Start with a glutamate. It sits near the end of a helix with a second glutamate right behind it and an aspartate one turn back, a small acidic patch on a protein otherwise crowded with lysine and arginine. The protein is bacterial bS20, part of the small ribosomal subunit, where it binds ribosomal RNA. The binder is an antibody Fv, one heavy and one light chain. Structures and outcomes here are all computed by a prediction model, not measured, and real binding may differ.

Target, bS20: MAHHKSAIKRIRTSEAARLRNRNNRSRMKTALKKWRDLIEEGKLEEAKLAFPKLMSHIMSLPAKGTLKKQTASRKISRLAVELQKAFASAQSQPTA

Starting binder, heavy then light chain: VH: EVQLVESGGGLVQPKGSLKLSCAASGFDFSDRRMNWVRQAPGKGLEWVARIGNKPKSYVTYYADSVKDRFTISRDDSQSMLYLQMNNLKTEDTAMYYCVRGSMSYWGQGTSVTVSS VL: DIQMTQSPASLSASVGETVTITCRASGNIGDQLAWFQQKQGKSPQLLVYNADFLEDGVPSRFSGSGSGTQYSLKINSLQPEDFGSYYCQHSDLITATFGGGTKLEIK

Here is the predicted structure of the unmutated complex.
Amino acid sequence: MAHHKSAIKRIRTSEAARLRNRNNRSRMKTALKKWRDLIEEGKLEEAKLAFPKLMSHIMSLPAKGTLKKQTASRKISRLAVELQKAFASAQSQPTA
Amino acid sequence: EVQLVESGGGLVQPKGSLKLSCAASGFDFSDRRMNWVRQAPGKGLEWVARIGNKPKSYVTYYADSVKDRFTISRDDSQSMLYLQMNNLKTEDTAMYYCVRGSMSYWGQGTSVTVSS
Amino acid sequence: DIQMTQSPASLSASVGETVTITCRASGNIGDQLAWFQQKQGKSPQLLVYNADFLEDGVPSRFSGSGSGTQYSLKINSLQPEDFGSYYCQHSDLITATFGGGTKLEIK
């Protein structure tokens, strides 16, 4: 059995790519949680400023070959409605 | 690790009063809205009250069933949430849960029994 | 205020089956709908938020769907640990309302 440096290098490169992809998916989930936390904390302008980057993360997510662009667009639309309603709720103040 | 630990439940007579506490740890308590949710024995979940954080001026909201009888409050310096329950009724008998704003984190609950 | 009508009230199914639980809102809730699981003697746990977002750590056999006033939770290939009660919930930054619950029994 011949030892081959390029085969060993390719195995290590493939594992590194898998780790980077796993880390990127984990970072997207963390970004989504942090974004929803901004809404919970009432930091609505910060949530609005962070929303474009979150949309980009969702649209780039390689679901298990199953997340379609239509599904990603629907999820983005639902988050946009959440943000819009949060701003609407902030305009409502309880009367004394 | 996020933890919410309720206390102060017990047996109380109708028209009596009771104050529940919730000790929070593992997160920045002052940044979060907080809720009380209750569950009568064998019944479903009922949201009871919500209190905002400091940027929201600690605004409070109540379910109609408890309005004017219950008061939600918080002490951010001690990371404590409270529920003052006055003029208790038998229908207030339930397990009471301390719940963080997004409702991803629930305490184990404290039991309140209002017995005539 | 928004009311949530959940059905069925109880459901029996075998391991490996697929079940669907439904929830109807009395008005448009902007897809701000969550699903919770509560096992006997335990606190509720969030499964789904904003109608079809799966909470981190929840198995992919759970999925949410629906829009407007009609929503569903689907559990594919039921497992023994899925036994318990399920609640839909509408919540905004002001109030929250739970559905009446569905008790799922595994045969």

Our glutamate is Glu40 of the target, its neighbors Glu41 and Asp37. Binder residues are always marked heavy or light, and each chain is numbered straight through from its first residue. In the starting model the heavy chain covers the acidic patch: heavy Arg33 forms a salt bridge with Glu40, heavy Arg32 one with Asp37. The light chain lies along a second helix, where light Asp31 and light Asp52 face the target's Arg78 and Lys75. So each chain largely meets charge with opposite charge. Keep that picture in mind as you guess each outcome.

The first step makes two substitutions in the first light-chain loop, I29D and Q32W. Light Gln32 rests against the target's Lys85, and light Ile29 only grazes it. In the I29D and Q32W variant, the binder's predicted hold on the target is much weaker. The model no longer settles on a reliable placement, so there are no new contacts to read. Tryptophan is far bulkier than glutamine and aspartate brings a charge where isoleucine had none; either could be the trouble, and the pair can't be separated. The starting design stays the best design so far.

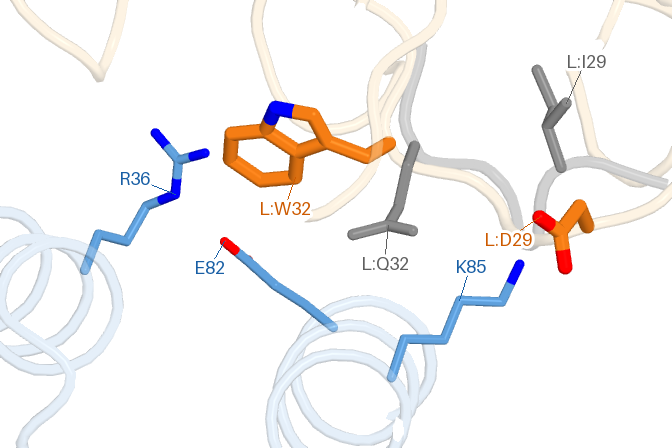
Close-up of light Q32W and I29D laid onto the earlier design's pose, with old side chains gray, new ones orange and target residues Arg36, Glu82 and Lys85 blue. Each close-up shows one of several predicted models, with close polar atoms joined by dashes; the text follows the consensus of the predictions, so the two can differ.

The next step is light D52W, in the second light-chain loop. Light Asp52 does a lot: its backbone hydrogen-bonds to Lys75, and its side chain forms salt bridges with Lys75 and Arg78 and lies against Arg78. It would seem that D52W leaves predicted affinity for the target far lower. No dependable interface is modelled. The likely reason is charge: tryptophan has none to offer two basic residues. Light Asp52 stays.

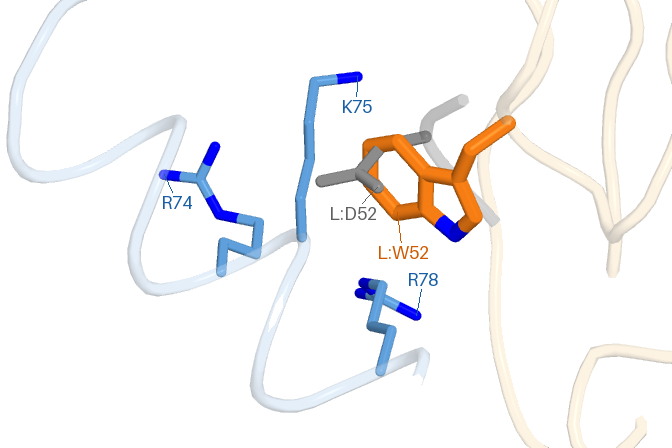
Close-up of light D52W, with the target's Arg74, Lys75 and Arg78.

Now the heavy chain, with R33N in its first loop. Heavy Arg33 holds Glu40 through a salt bridge, which asparagine cannot form. I'd call R33N neutral for predicted binding to the target. Heavy Asn33 makes only slight contact with Glu40, yet little seems lost, perhaps because heavy Ser102 also holds that glutamate. With no gain to show, the substitution is not carried forward.

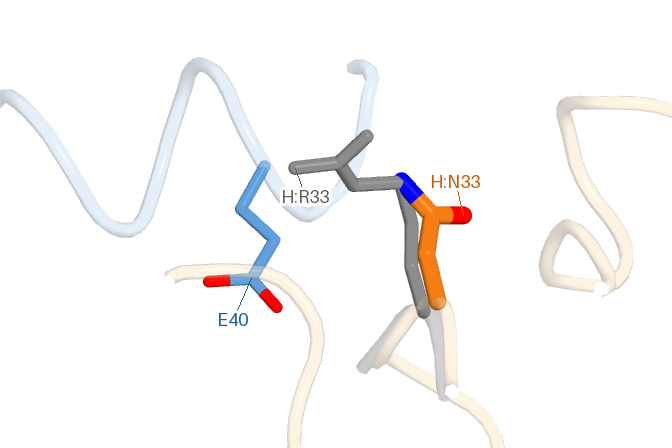
Close-up of heavy R33N beside the target's Glu40.

Two substitutions come together in this step: heavy S102N and light D31Y. Heavy Ser102, in the third loop, hydrogen-bonds to Glu40 through its backbone and rests against it. Light Asp31 pairs with Arg78 in a salt bridge. Variant S102N plus D31Y behaves, in the model, as a badly compromised binder, with no trustworthy pose. Tyrosine can't replace aspartate's charge opposite Arg78, which may matter, but asparagine changed at the same time and the blame can't be assigned. Both originals remain.

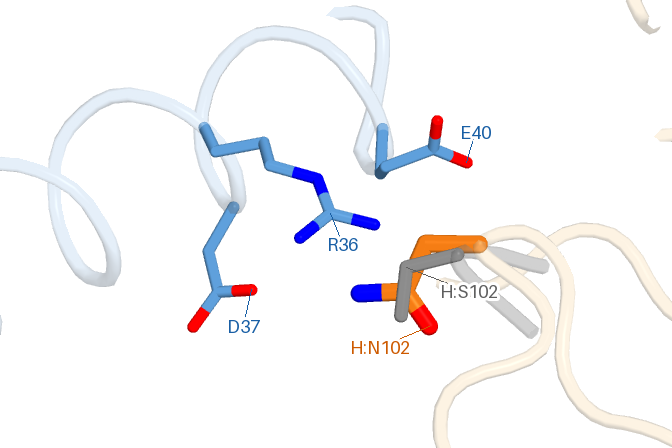
Close-up of heavy S102N, with the target's Arg36, Asp37 and Glu40.

Another pair follows, both in the heavy chain: N53S and G101P. The side chain of heavy Asn53 hydrogen-bonds to the backbone of Glu41, while heavy Gly101 sits at the edge of Glu40 with little contact. If I had to sum up N53S with G101P in a word, it'd be worse, and by a wide predicted margin. The interface is not confidently modelled. Proline is much stiffer than glycine and may disturb the third loop, but serine is also shorter than asparagine, so the cause stays open. The best design so far is unchanged.

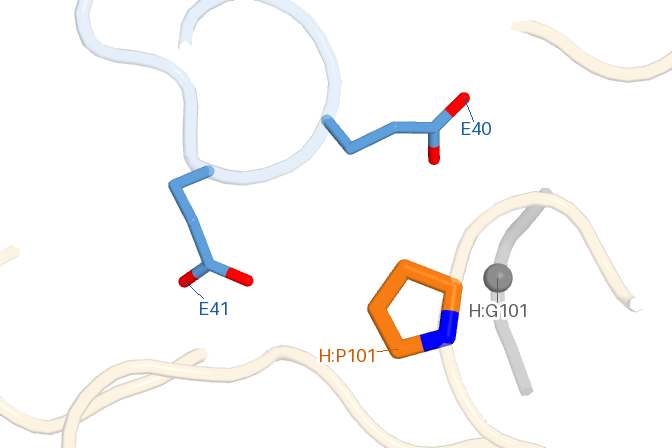
Close-up of heavy G101P, with the target's Glu40 and Glu41.

One residue earlier in that loop comes R100E. Heavy Arg100 makes no steady contact with the target. In the R100E variant, the binder's predicted hold on the target is much weaker, and the model finds no convincing pose. The contacts don't explain so large a drop. One possibility is that reversing a charge so near the target's acidic patch is unfavorable. Heavy Arg100 is kept.

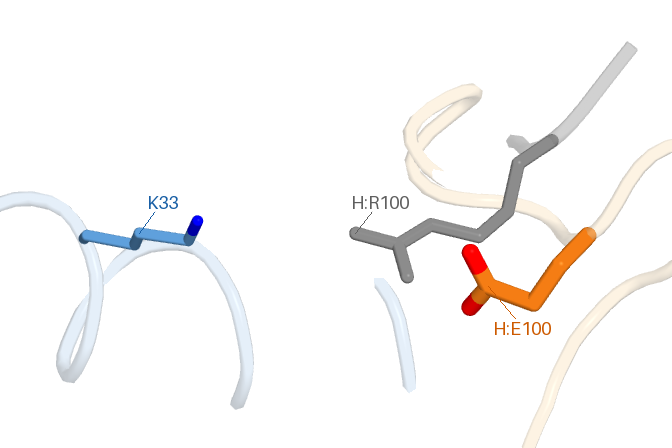
Close-up of heavy R100E, with the target's Lys33.

Back on the light chain, the substitution is G30I. Light Gly30 lies close to the target's Val81 and Lys85 but scarcely contacts them. You might hope that a greasy side chain would find Val81. It would seem that G30I leaves predicted affinity for the target far lower, again without a reliable placement. Isoleucine is much larger than glycine, so there may simply be no room for it. Glycine stays.

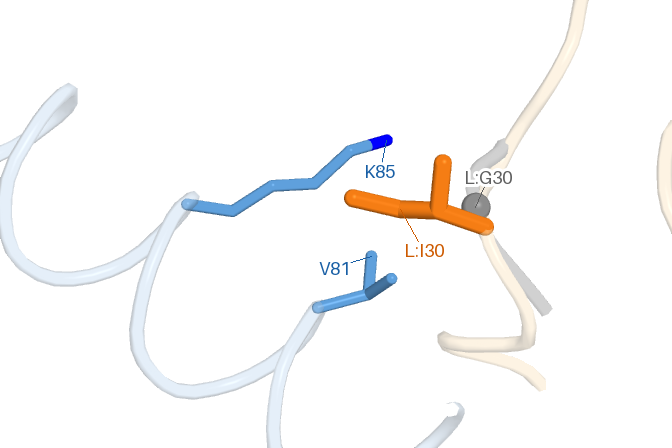
Close-up of light G30I laid onto the earlier design's pose, with the target's Val81 and Lys85.

Heavy Ser102 returns, this time as S102R. Recall its backbone hydrogen bond to Glu40 and its light packing there. I'd call S102R a winner for predicted binding to the target. Heavy Arg102 forms salt bridges with Glu40 and Glu82 and lies along Arg36, despite the like charge, while heavy Arg33 gains a backbone hydrogen bond to Glu40. A long, positive side chain among acids is the likely reason. S102R is carried forward, and this is the new best design so far.

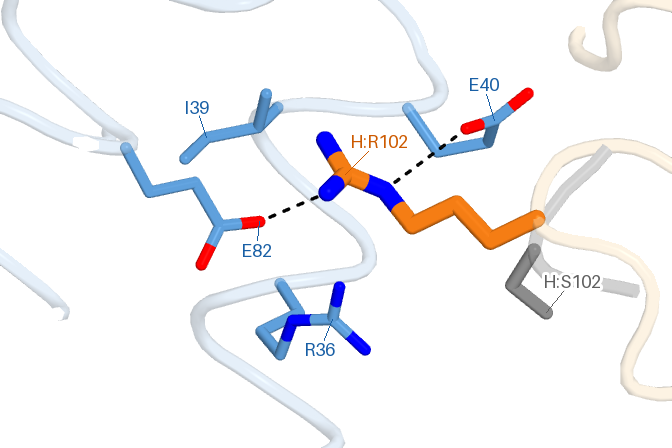
Close-up of heavy S102R, with the target's Arg36, Ile39, Glu40 and Glu82.

The next step adds a single hydroxyl group: light F53Y. Light Phe53 packs against Leu32, Lys75 and Leu79. Variant F53Y behaves, by prediction, as a severely compromised binder, and its interface can't be modelled with confidence. The added hydroxyl is polar, and it may sit poorly beside the two leucines. Light Phe53 stays.

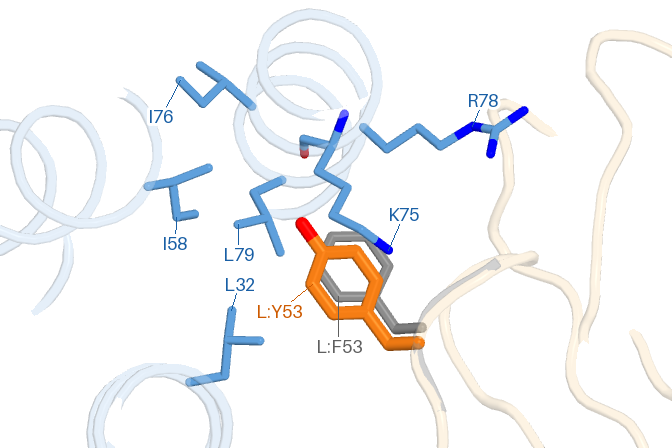
Close-up of light F53Y laid onto the earlier design's pose, with the target's Leu32, Ile58, Lys75, Ile76, Arg78 and Leu79.

Now R32K in the heavy chain, which swaps one positive side chain for another. Heavy Arg32 currently forms salt bridges with Asp37 and Glu41 and rests on Glu40. If I had to sum up R32K in a word, it'd be neutral, as far as the model can tell. Heavy Lys32 keeps only the salt bridge with Glu41, and elsewhere heavy Val59 loses its contact with Pro94. Keeping the positive charge may be what matters most here. The arginine remains.

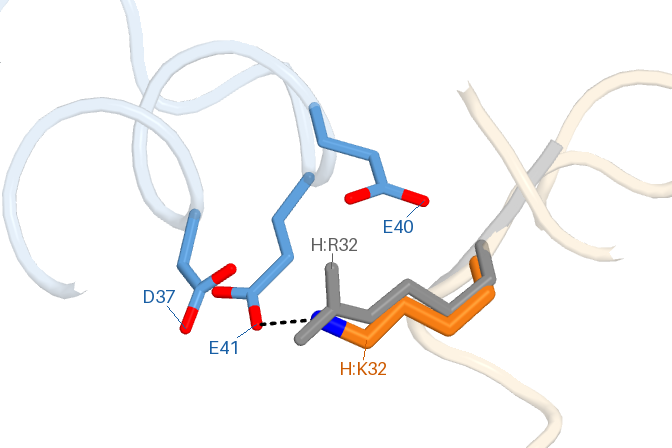
Close-up of heavy R32K, with the target's Asp37, Glu40 and Glu41.

The same exchange is made at the residue just gained: heavy R102K. Heavy Arg102 bridges Glu40 and Glu82 and packs along Arg36. In the R102K variant, the binder's predicted hold on the target is weaker. Heavy Lys102 still lies by Arg36 but now pairs with Asp37 alone, and around it heavy Arg33 takes over from heavy Arg32 in packing on Glu40. Arginine's larger charged group can more readily serve several acids at once, which probably favors it. Arginine is retained.

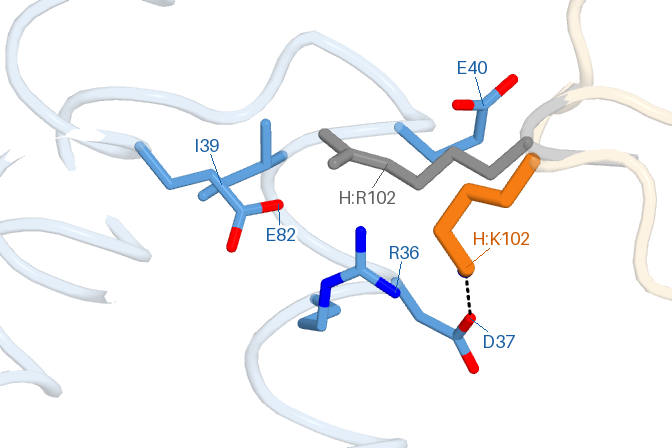
Close-up of heavy R102K, with the target's Arg36, Asp37, Ile39, Glu40 and Glu82.

This step pairs heavy P55I with light L93H. Heavy Pro55 only skims Glu41, while light Leu93 packs on Ala86 and Ser89. It would seem that P55I with L93H leaves predicted affinity for the target higher. Heavy Ile55 now packs on Gly42 and Lys43, and light His93 on Lys85 and Ala86. Heavy Arg102 shifts too, gaining Asp37 and packing on Glu40 but giving up Glu82. The added contact at Gly42 and Lys43 may help, though the two substitutions arrive together and neither can claim the gain. Both go into the new best design so far.

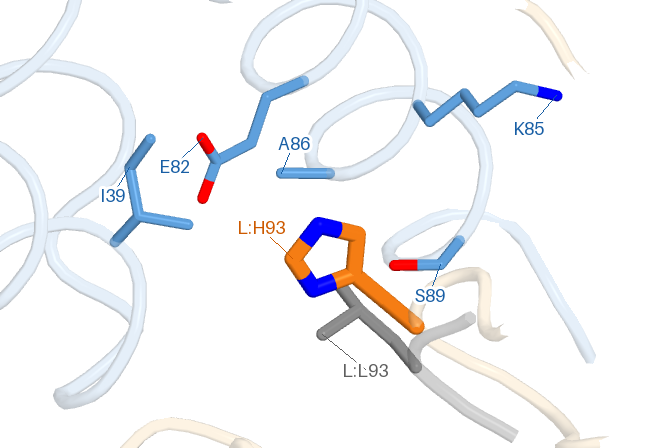
Close-up of light L93H, with the target's Ile39, Glu82, Lys85, Ala86 and Ser89.

Nearby in the second heavy loop comes S57N. Heavy Ser57 has no steady contact with the target. I'd call S57N neutral for predicted binding to the target. Heavy Asn57 doesn't reach the target either, so a small polar exchange here probably has little to act on. Serine stays.

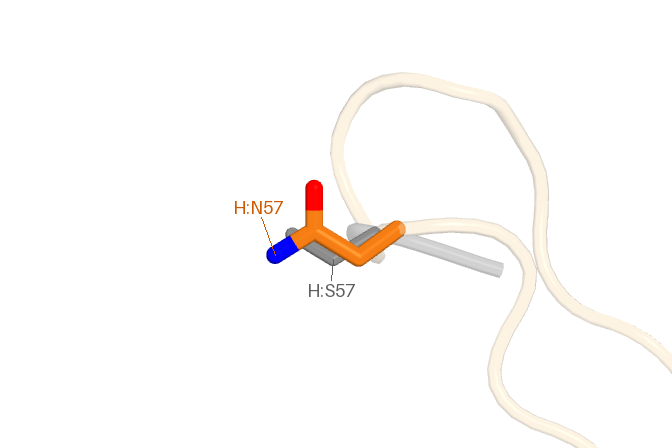
Close-up of heavy S57N, where no target residue is close enough to be drawn.

Light Gly30 comes up again, now as G30A. It still sits beside Val81 and Lys85 with minimal contact. Variant G30A behaves, in the model, as a binder equivalent to the running best. Light Ala30 makes the same slight contacts, although heavy Arg102 no longer packs on Glu40. Alanine adds only a methyl group, which this spot seems able to absorb, unlike isoleucine's bulk. Glycine is kept.

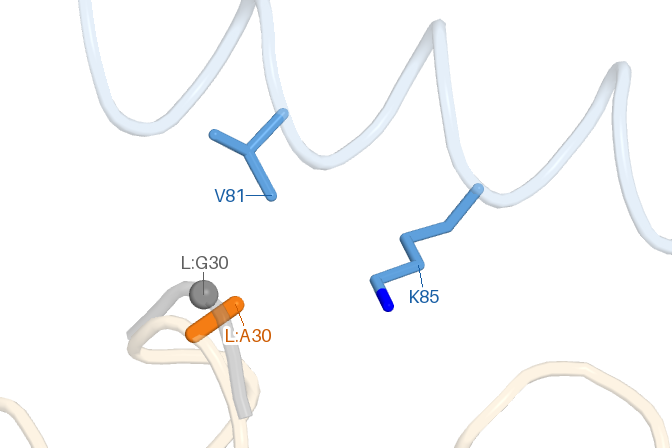
Close-up of light G30A, with the target's Val81 and Lys85.

Next is light Y49W, one aromatic side chain for another. Light Tyr49 packs on Arg36. If I had to sum up Y49W in a word, it'd be neutral, by prediction. Light Trp49 still packs on Arg36 and adds Leu79. Both side chains are flat and aromatic, which may be why either serves, and the extra contact brings no visible benefit. Tyrosine remains.

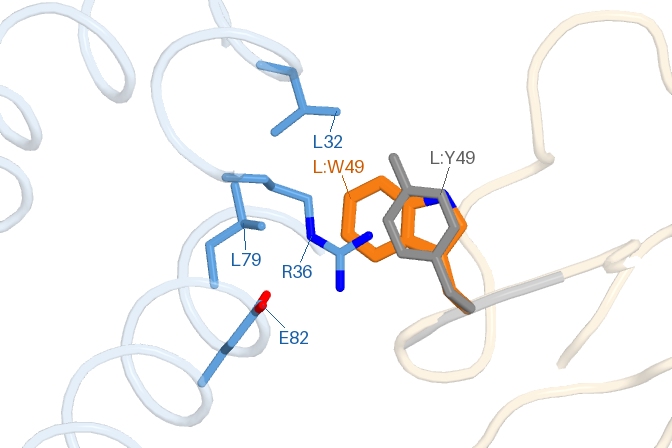
Close-up of light Y49W, with the target's Leu32, Arg36, Leu79 and Glu82.

Two substitutions again: heavy R102P and light Y49R. By now heavy Arg102 forms salt bridges with Asp37 and Glu40, hydrogen-bonds to the backbone of Arg36 and packs on both Arg36 and Glu40. Light Tyr49 packs on Arg36 as before. In the R102P and Y49R variant, the binder's predicted hold on the target is much weaker, with no pose to rely on. Proline gives up a charge that faces acids, and light Arg49 would bring a positive charge towards Arg36. Either could do harm, and the pair doesn't tell us which. Neither is kept.

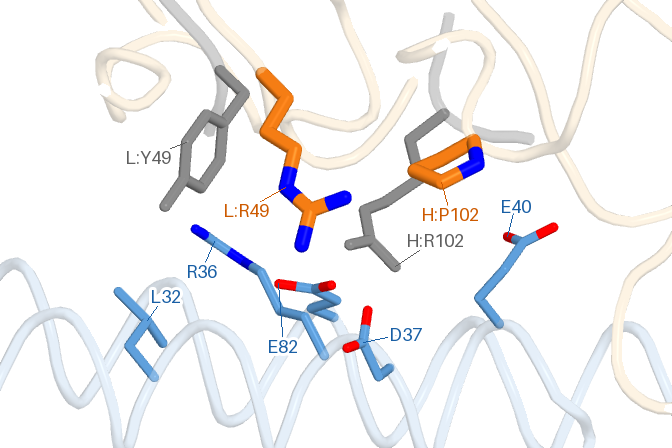
Close-up of heavy R102P and light Y49R, with the target's Leu32, Arg36, Asp37, Glu40 and Glu82.

The step after that is K56Q in the second heavy loop. Heavy Lys56 makes only glancing contact with Gly42, Ser89 and Ala90. It would seem that K56Q leaves predicted affinity for the target higher. Heavy Gln56 now packs on Gly42. Losing a positive charge may suit this largely basic target, but one modest contact explains the gain only in part. K56Q is carried forward.

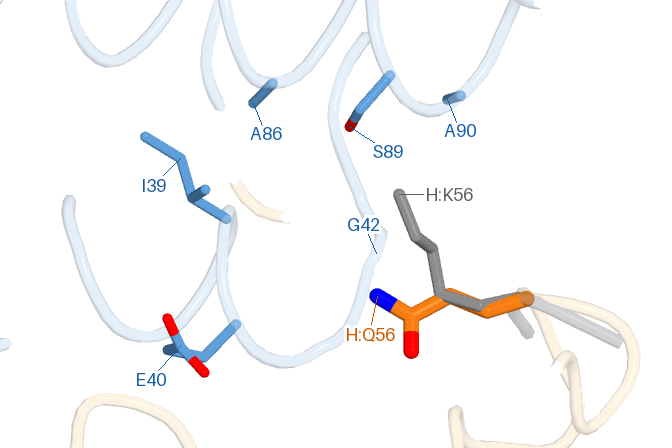
Close-up of heavy K56Q, with the target's Ile39, Glu40, Gly42, Ala86, Ser89 and Ala90.

That completes the series, and the best design overall carries heavy S102R, P55I and K56Q with light L93H. It is predicted to bind far better than the starting design.

Final binder, heavy then light chain: VH: EVQLVESGGGLVQPKGSLKLSCAASGFDFSDRRMNWVRQAPGKGLEWVARIGNKIQSYVTYYADSVKDRFTISRDDSQSMLYLQMNNLKTEDTAMYYCVRGRMSYWGQGTSVTVSS VL: DIQMTQSPASLSASVGETVTITCRASGNIGDQLAWFQQKQGKSPQLLVYNADFLEDGVPSRFSGSGSGTQYSLKINSLQPEDFGSYYCQHSDHITATFGGGTKLEIK

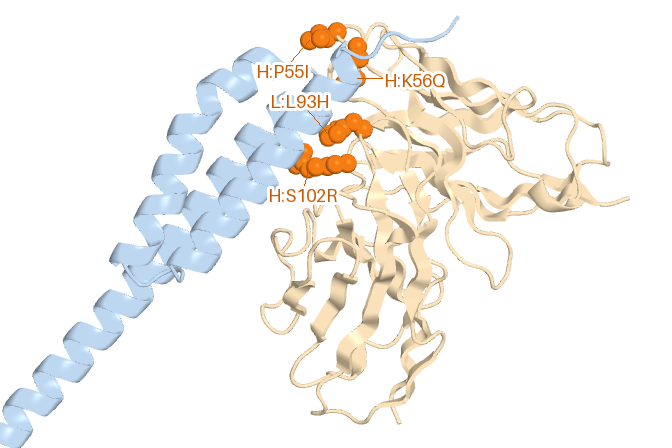
The whole final complex, with the target pale blue, the binder pale orange, and the side chains that differ from the start as orange spheres.

So what does this target want from a binder? The predictions favor positive charge from the heavy chain over Asp37, Glu40 and Glu41. At heavy 102 they prefer arginine to both serine and lysine. At heavy 32 lysine does as well as arginine, and at heavy 33 the charge looked dispensable, at least in the starting design. Heavy 100 contacts nothing steadily, yet a negative charge there is predicted to be costly.

On the light chain the preference reverses. Position 52 wants its aspartate facing Lys75 and Arg78. Aspartate at light 31 makes a similar pairing with Arg78, though it was replaced only in company, so its importance is less certain. Light 53 wants phenylalanine, without even an added hydroxyl. Light 49 accepts tyrosine or tryptophan against Arg36; arginine failed there, but only alongside another change. Light 30 wants to stay small: alanine passes, isoleucine does not.

Around the turn at Gly42 and Lys43, the model favors glutamine over lysine at heavy 56. It also favors isoleucine at heavy 55 together with histidine at light 93, with the credit still unshared. What to avoid, then, is losing or reversing charge where it meets its opposite, and forcing bulk into tight places.